# Side-chain replacements in a nanobody against a GreA/GreB C-terminal domain protein

The target was the transcription elongation factor GreA/GreB C-terminal domain-containing protein of *Pararcticibacter amylolyticus*.

Target sequence: MVRETRLILTETDFRLLTEFLMEDLHMPVYNRKKLQWKLKTARIVDKEWLPLNVVTTNSNVLVLNTTKNQTFTVHIVSPEDYDGSSHQILVSDPLAVALLGYSRGEDVECELPSGINRLKVLSVCQLSTGEVLV

Starting nanobody, numbered sequentially along the chain: EVQLVESGGGLVQPGGSLRLSCTASGMILSILAMGWYRQAPGNQRELAATITDDGYTVYADSVKGRFTISRDKNTVYLQMNSLKPEDTAVYYCHLWVFVGRRSLGDYWGQGTQVTVSS

The two are predicted to dock like this:
């Protein structure tokens, strides 16, 4: 069994992130390099094969900012699903771009206006997968 | 209709110990994460410890080695040893859960005071 050491993206997320890389002229150099590496190395899967603890579009993520020792929840949504609800961020948001493809327990670094932020994915809830017991 | 019942706070001398507990009840399908956060006067609420449904734990650096989080079903515990005056805060239980049909819940307890003072 090959140990899973790579980021995992759905085909949809891969296409969206590729578009952002090509179109966002204001992306910080740090974030651009991280995104390029993510796209080169990530394993691409169909959404029904995505592991449940992987950050994807239409997931809720409990995130720790280890620099500030504060947690927050984000709900990553596509533009067509954005309605301004609490915690929503667009998939194009720098924070969402940084988080996509990471699994629970992994550390994520991205450049925000406050500088380089160190984040940890504490938990992921994929609302689009239908895996929840009823 | 998720309810959190916290207990175990109080006044303790430096070097002492306390054990916090928090029991979740109500319409819960599954618990994704439980945790303890704290807020000292004038500060923002910050993580002390969190534990996921499969036992993955994260501690703030300021409490590593002194605090231990554990979980038994719907109850989360925080064992706090070697308490220091800077641990004085209101401690909040946090619950990140599925409730009802595919509804994500983010619930907080009302808080329990921990005071470390001689």
């Amino acid at each position: 069994m090959v140990r899973e050491t790579r980021l995992i993206l759905t085909e949809t997320d891969f296409r969206l992130l590729t578009e952002f890389l090509m179109e966002d002229l204001h992306m910080p150099v740090y974030n651009r390099k991280k995104l390029q590496w993510k796209l080169k190395t990530a394993r691409i899967v169909d959404k029904e094969w995505l592991p449940l603890n992987v950050v994807t579009t239409n997931s809720n993520v409990l995130v720790l900012n280890t620099t500030k020792n504060q947690t927050f929840t984000v709900h990553i949504v596509s533009p067509e699903d954005y309605d301004g609800s609490s915690h929503q961020i667009l998939v194009s948001d720098p924070l969402a771009v940084a988080l996509l493809g990471y699994s629970r327990g992994e550390d994520v670094e991205c450049e925000l206006p406050s500088g380089i932020n160190r984040l940890k994915v504490l938990s992921v809830c994929q609302l689009s997968t239908g895996e929840v017991l009823v | 209709e998720v309810q959190l019942v916290e207990s175990g706070g109080g006044l303790v001398q430096p070097g002492g110990s306390l054990r916090l507990s928090c029991t979740a009840s109500g319409m819960i399908l599954s618990i994704l994460a439980m945790g303890w956060y704290r807020q000292a006067p004038g500060n923002q609420r910050e993580l002390a410890a969190t534990i996921t449904d499969d036992g993955y734990t994260v501690y703030a650096d300021s409490v590593k080695g002194r605090f231990t989080i554990s979980r038994d079903k719907n109850t989360v515990y925080l064992q706090m040893n070697s308490l220091k005056p800077e641990d004085t805060a209101v401690y909040y239980c946090h619950l990140w859960v599925f409730v009802g049909r595919r509804s994500l819940g983010d619930y907080w307890g009302q808080g329990t005071q921990v005071t470390v003072s001689s």

All structures and effects on binding were computed rather than measured.

## 1. Leu104Asp

The Leu104Asp variant was predicted to bind the target far less well than the starting design. Leu104, in the binder's CDR3, had rested against target Asn60, whereas with aspartate the binder could not be placed reliably. The likely cost was that of putting a charge where a nonpolar side chain had lain against the target.

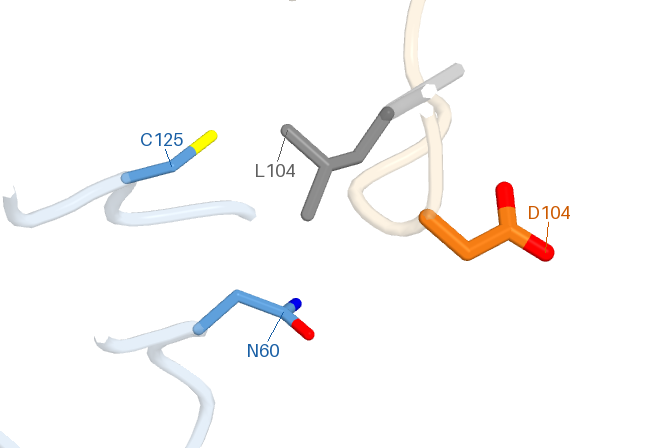
Leu104Asp laid onto the earlier design's pose near target Asn60 and Cys125, with the old side chain gray, the new one orange and target residues blue. These views use one predicted model apiece and draw its polar contacts as dashes; some don't hold up in repeat predictions, and the text doesn't count them.

## 2. Trp96Phe

The binder was altered by Trp96Phe, and its modelled grip was thereby greatly loosened. Trp96 of CDR3 had spanned target strand residues Asn60, Val61, Leu62, Thr73 and Ser123, and no dependable complex emerged without it. Phenylalanine has neither the breadth of the indole nor its hydrogen-bonding nitrogen, so aromatic character alone appeared insufficient.

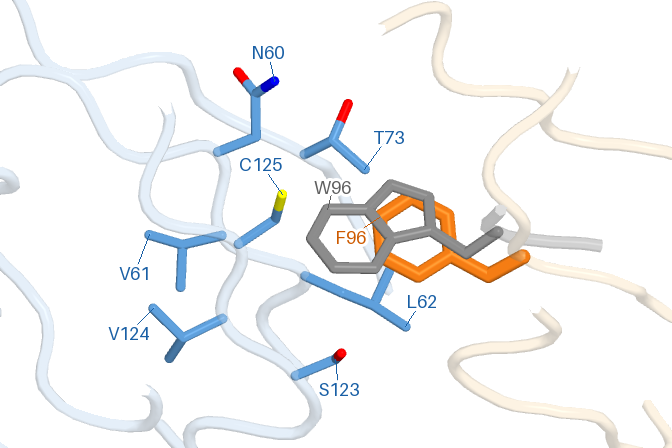
Trp96Phe with target Asn60, Val61, Leu62, Thr73 and Ser123 to Cys125.

## 3. Thr50Asp/Tyr56Asp

Predicted binding after Thr50Asp/Tyr56Asp was sharply reduced. In CDR2, Thr50 had touched target Leu122, and Tyr56 had lain against target Arg104 and Gly105. The variant had no well-defined binding mode. A carboxylate beside a leucine or the loss of the aromatic ring could each have been responsible.

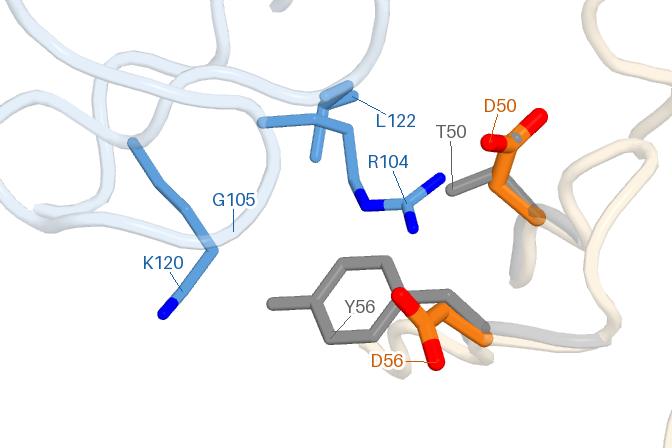
Thr50Asp/Tyr56Asp laid onto the earlier design's pose, with target Arg104, Gly105, Lys120 and Leu122.

## 4. Leu32Val

Leu32Val was expected to leave the binder less able to bind. Leu32 of CDR1 had packed against target Cys125, while valine only grazed target Leu62 and Ser123. Binder Thr50 also lost its contact with target Leu122, and binder Thr52 its hydrogen bond to target Arg104. Valine was probably too short to reach Cys125.

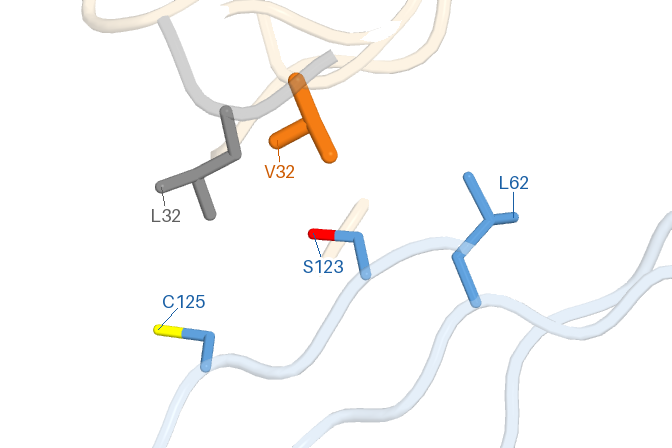
Leu32Val with target Leu62, Ser123 and Cys125.

## 5. Trp96His/Arg101Tyr

The binder was altered by Trp96His/Arg101Tyr, which kept its computed grip about as it was. In a shifted pose, His96 met target Leu62, Thr71, Phe72 and Thr73 and hydrogen-bonded to Thr71. Further along CDR3, Arg101 had brushed target Val134, and Tyr101 found no lasting partner.

Binder Tyr37 exchanged packing against target Thr71 for a hydrogen bond to its backbone, and binder Tyr56 and Leu104 gained contacts with target Leu122 and His87, respectively. Against this, binder Leu32 left target Cys125, and binder Gln44 lost its hydrogen bond to target Gln70. Gains and losses seemed to cancel, and a polar ring nitrogen may explain why histidine was tolerated where phenylalanine was not. The starting design was retained.

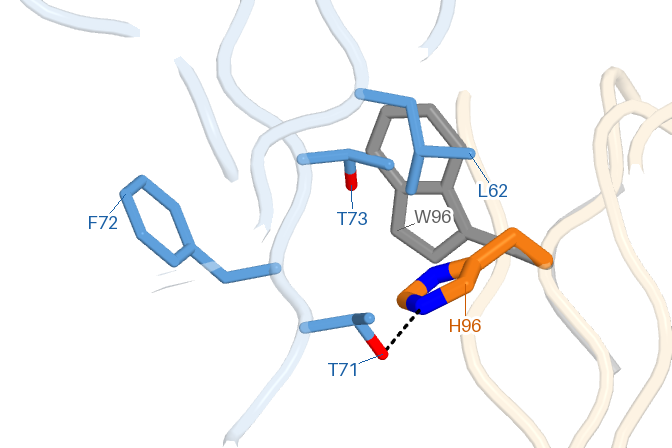
Trp96His with target Leu62, Thr71, Phe72 and Thr73, the old binder laid onto the new pose.

## 6. Asp106Tyr

Modelled binding after Asp106Tyr was greatly reduced. Asp106 of CDR3 had made only glancing contact with target Thr73, yet the variant could not be positioned with confidence. So light a contact did not explain the loss, although the added bulk or missing charge may have disturbed the loop.

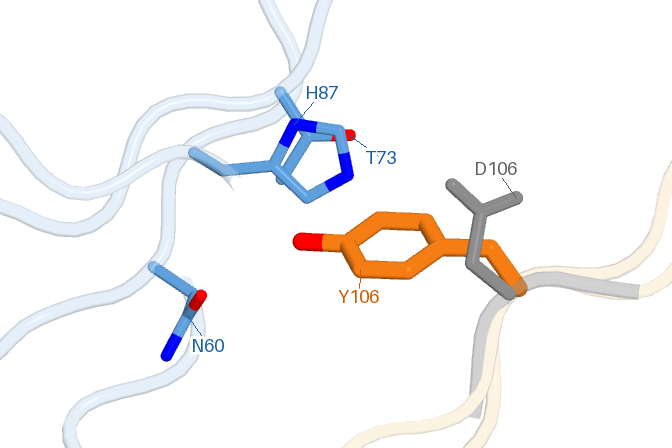
Asp106Tyr laid onto the earlier design's pose, with target Asn60, Thr73 and His87.

## 7. Thr52Gly/Asp54Trp

The Thr52Gly/Asp54Trp variant was predicted to be far less able to bind. Both CDR2 residues had held target Arg104, Thr52 through a hydrogen bond and Asp54 through a salt bridge. Glycine has no hydroxyl and tryptophan no charge, so the absence of a convincing complex plausibly reflected an arginine deprived of its partners. The share of each replacement was unresolved.

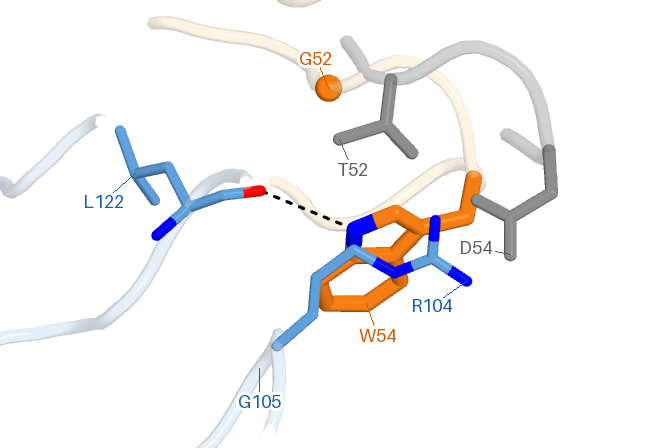
Thr52Gly/Asp54Trp with target Arg104, Gly105 and Leu122.

## 8. Asp54Glu

The binder was altered by Asp54Glu, and its predicted hold became much looser. Glutamate preserved the charge that had paired with target Arg104, but no reliable pose was found. The salt bridge may have depended on a geometry that could not accommodate another methylene group.

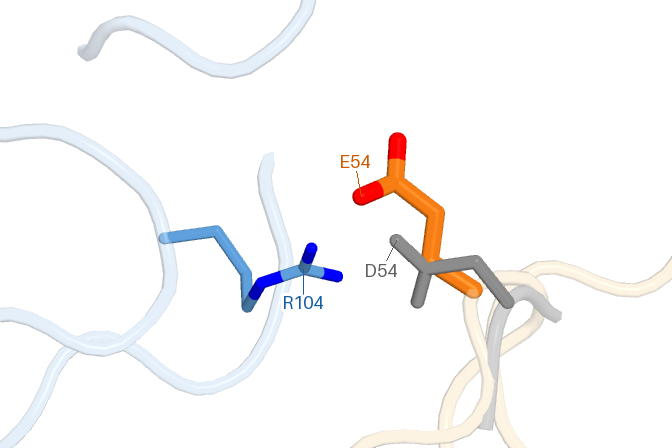
Asp54Glu laid onto the earlier design's pose, with target Arg104.

## 9. Asp106Asn

Computed binding after Asp106Asn was reduced. Asparagine skimmed target Thr73 just as aspartate had, so the contacts offered no explanation. Because the two residues are similar in shape, the result suggested a role for the negative charge, while the milder loss than with tyrosine implied that a small polar side chain was less disruptive.

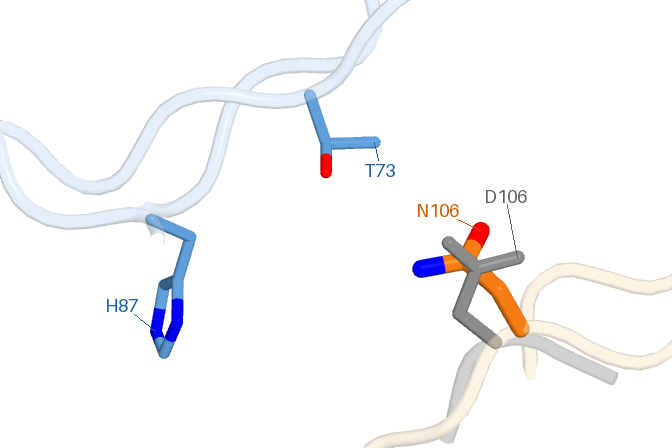
Asp106Asn with target Thr73 and His87.

## 10. Leu32Arg

Leu32Arg was predicted to leave the binder better able to bind. Arginine maintained the CDR1 packing against target Cys125 and added a hydrogen bond to the backbone of target Val124. Its aliphatic stem presumably stood in for leucine while its polar tip supplied a donor. This variant became the best design so far.

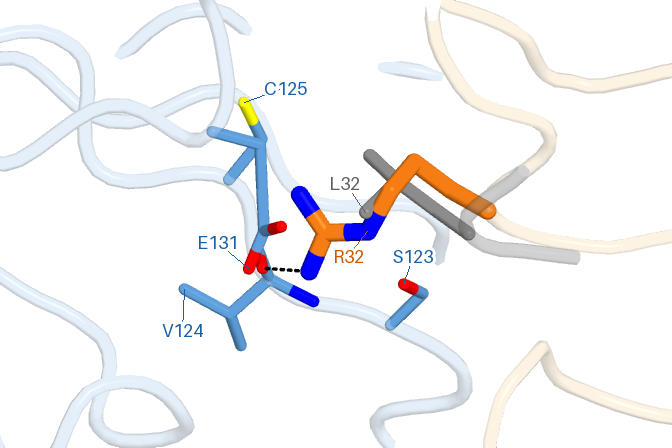
Leu32Arg with target Ser123, Val124, Cys125 and Glu131.

## 11. Tyr56Asn

The Arg32 design was altered by Tyr56Asn, which greatly loosened its modelled grip. The tyrosine had covered target Arg104 and Gly105, and with asparagine the binder's placement became uncertain. A broad ring can lie flat against an arginine and the exposed backbone of a glycine, and a short polar side chain probably could not substitute. This also fitted the result for Thr50Asp/Tyr56Asp.

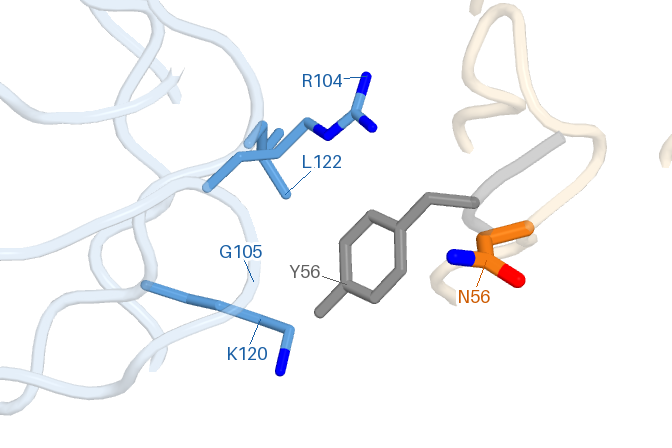
Tyr56Asn with target Arg104, Gly105, Lys120 and Leu122.

## 12. Arg32His/Arg101Lys

Predicted binding after Arg32His/Arg101Lys was improved. His32 still lay against target Cys125, although the hydrogen bond to target Val124 was gone. Arg101 had lightly touched target Val132 and Val134, whereas Lys101 made no persistent contact. These changes did not account for the gain, and neither replacement could be credited alone, but the Val124 bond appeared dispensable. Both replacements were carried forward.

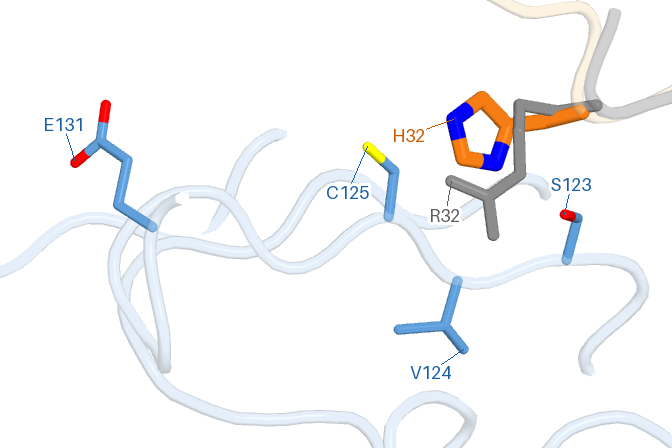
Arg32His with target Ser123, Val124, Cys125 and Glu131.

## 13. Leu104Val

The Leu104Val variant was expected to bind better than the best design so far. Valine kept the packing against target Asn60, formed a backbone hydrogen bond to it and also reached target Cys125, while framework Leu47 ceased to pack against target Asn69. The compact, β-branched side chain may have let CDR3 settle closer to the target's strands. Val104 was retained alongside His32 and Lys101.

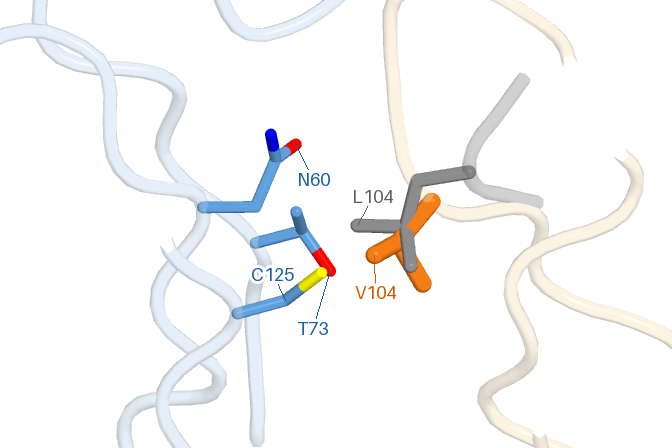
Leu104Val with target Asn60, Thr73 and Cys125.

## 14. Asp106Leu

The binder was altered by Asp106Leu, and its computed grip was severely weakened. Asp106 had only brushed target Thr73 and His87, but leucine left no trustworthy complex. Tyrosine, asparagine and leucine all removed the charge and all fared worse, the two more hydrophobic residues most of all. The aspartate may therefore have supported the loop's shape or the local electrostatics in ways the contacts did not reveal.

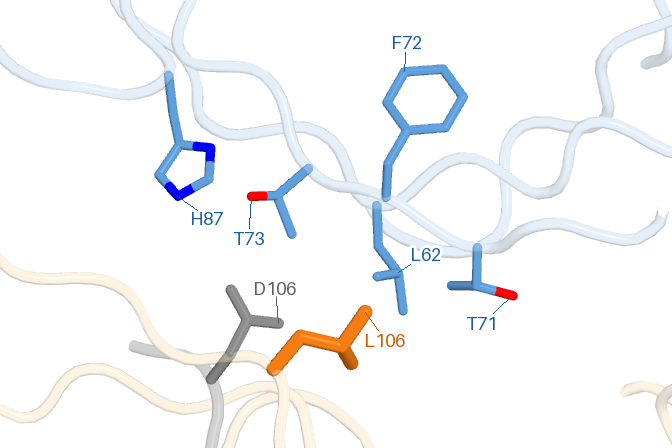
Asp106Leu with target Leu62, Thr71, Phe72, Thr73 and His87.

## 15. Ser103Leu

Modelled binding after Ser103Leu was reduced. Ser103 of CDR3 had grazed target Asn60 and His75, and leucine made fuller contact with Asn60. Binder Phe98 moved from target Leu127 to Asn60 and Cys125, and binder Lys101 met Leu127. However, binder Trp96 lost target Cys125, and binder Thr52 lost its hydrogen bond to target Arg104. The new packing apparently did not repay the interactions it displaced.

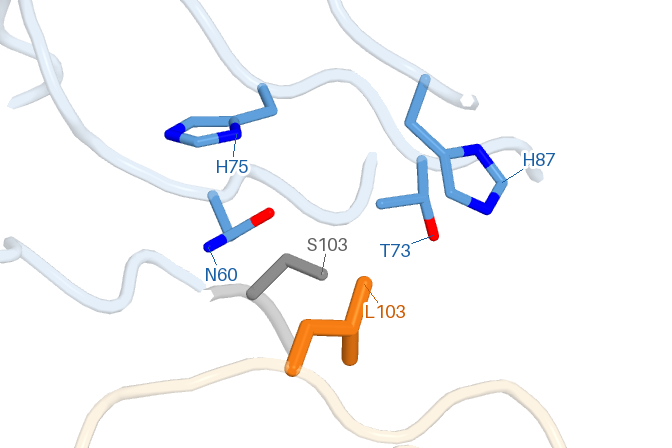
Ser103Leu with target Asn60, Thr73, His75 and His87.

## 16. Asp54Ser/Val104Tyr

Asp54Ser/Val104Tyr was predicted to leave the binder far less able to bind. Serine could not form the salt bridge to target Arg104, and tyrosine put a large ring where valine had fitted against target Asn60 and Cys125. No settled pose was obtained, and either the lost charge or the crowding might have been the cause.

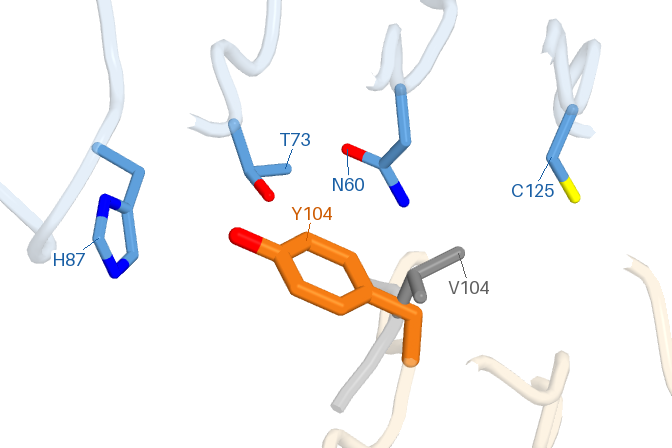
Val104Tyr with target Asn60, Thr73, His87 and Cys125.

## 17. Lys101Arg/Val104Pro

The binder was altered by Lys101Arg/Val104Pro, and its predicted grip was loosened. Neither lysine nor arginine at position 101 engaged the target steadily. Pro104 still packed against target Asn60 and Cys125 but lacked the backbone hydrogen bond to Asn60. Proline's constrained backbone and missing amide hydrogen offered a plausible reason, although a contribution from Lys101Arg could not be excluded. Neither replacement was kept.

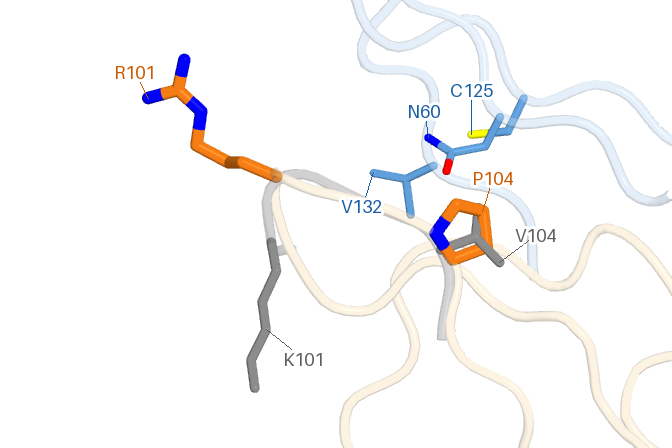
Lys101Arg/Val104Pro with target Asn60, Cys125 and Val132.

## The final design and the preferences of the target

The best design overall was variant 13, which differed from the start by Leu32His/Arg101Lys/Leu104Val. It was predicted to bind far better than the starting nanobody, through a confidently modelled interface.

Final sequence: EVQLVESGGGLVQPGGSLRLSCTASGMILSIHAMGWYRQAPGNQRELAATITDDGYTVYADSVKGRFTISRDKNTVYLQMNSLKPEDTAVYYCHLWVFVGKRSVGDYWGQGTQVTVSS

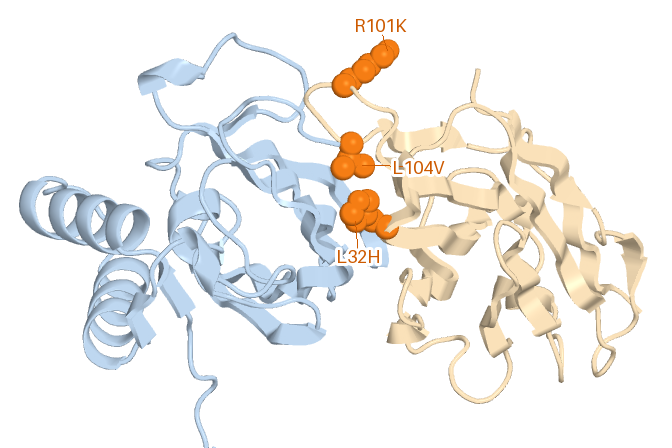
The whole final complex, with the target pale blue, the binder pale orange and the side chains that differ from the start as orange spheres.

In CDR3, the predictions favored tryptophan at position 96, which in the final design covered target Asn60, Val61, Leu62, Thr73, Ser123 and Cys125 and hydrogen-bonded to Thr73. Histidine was tolerated there in a double variant with a shifted pose. Binder position 104 was best served by valine, compact, nonpolar and compatible with a backbone hydrogen bond to target Asn60. In CDR1, position 32 called for a side chain that reached target Cys125, as leucine, arginine and histidine did, with histidine best in combination with Lys101.

In CDR2, the predictions favored surrounding target Arg104 with the hydroxyl of Thr52, the short carboxylate of Asp54 and the ring of Tyr56. The remaining contacts came from residues that were never varied, so their preferences were unknown. Framework Tyr37, Gln44, Glu46 and Leu47 engaged target Leu64 and Asn69 to Thr71, binder Val58 met target Lys120 and Leu122, and binder Phe98 met target Leu127 and Val132.

The predictions disfavored phenylalanine at binder position 96, valine at 32, glutamate at 54, a short polar residue at 56, leucine at 103 and aspartate at 104. Tyrosine and proline at 104 were also suspect, though tested only in double variants. Finally, they favored leaving Asp106 in place, since every replacement tried there lowered predicted binding despite its slight contact with the target.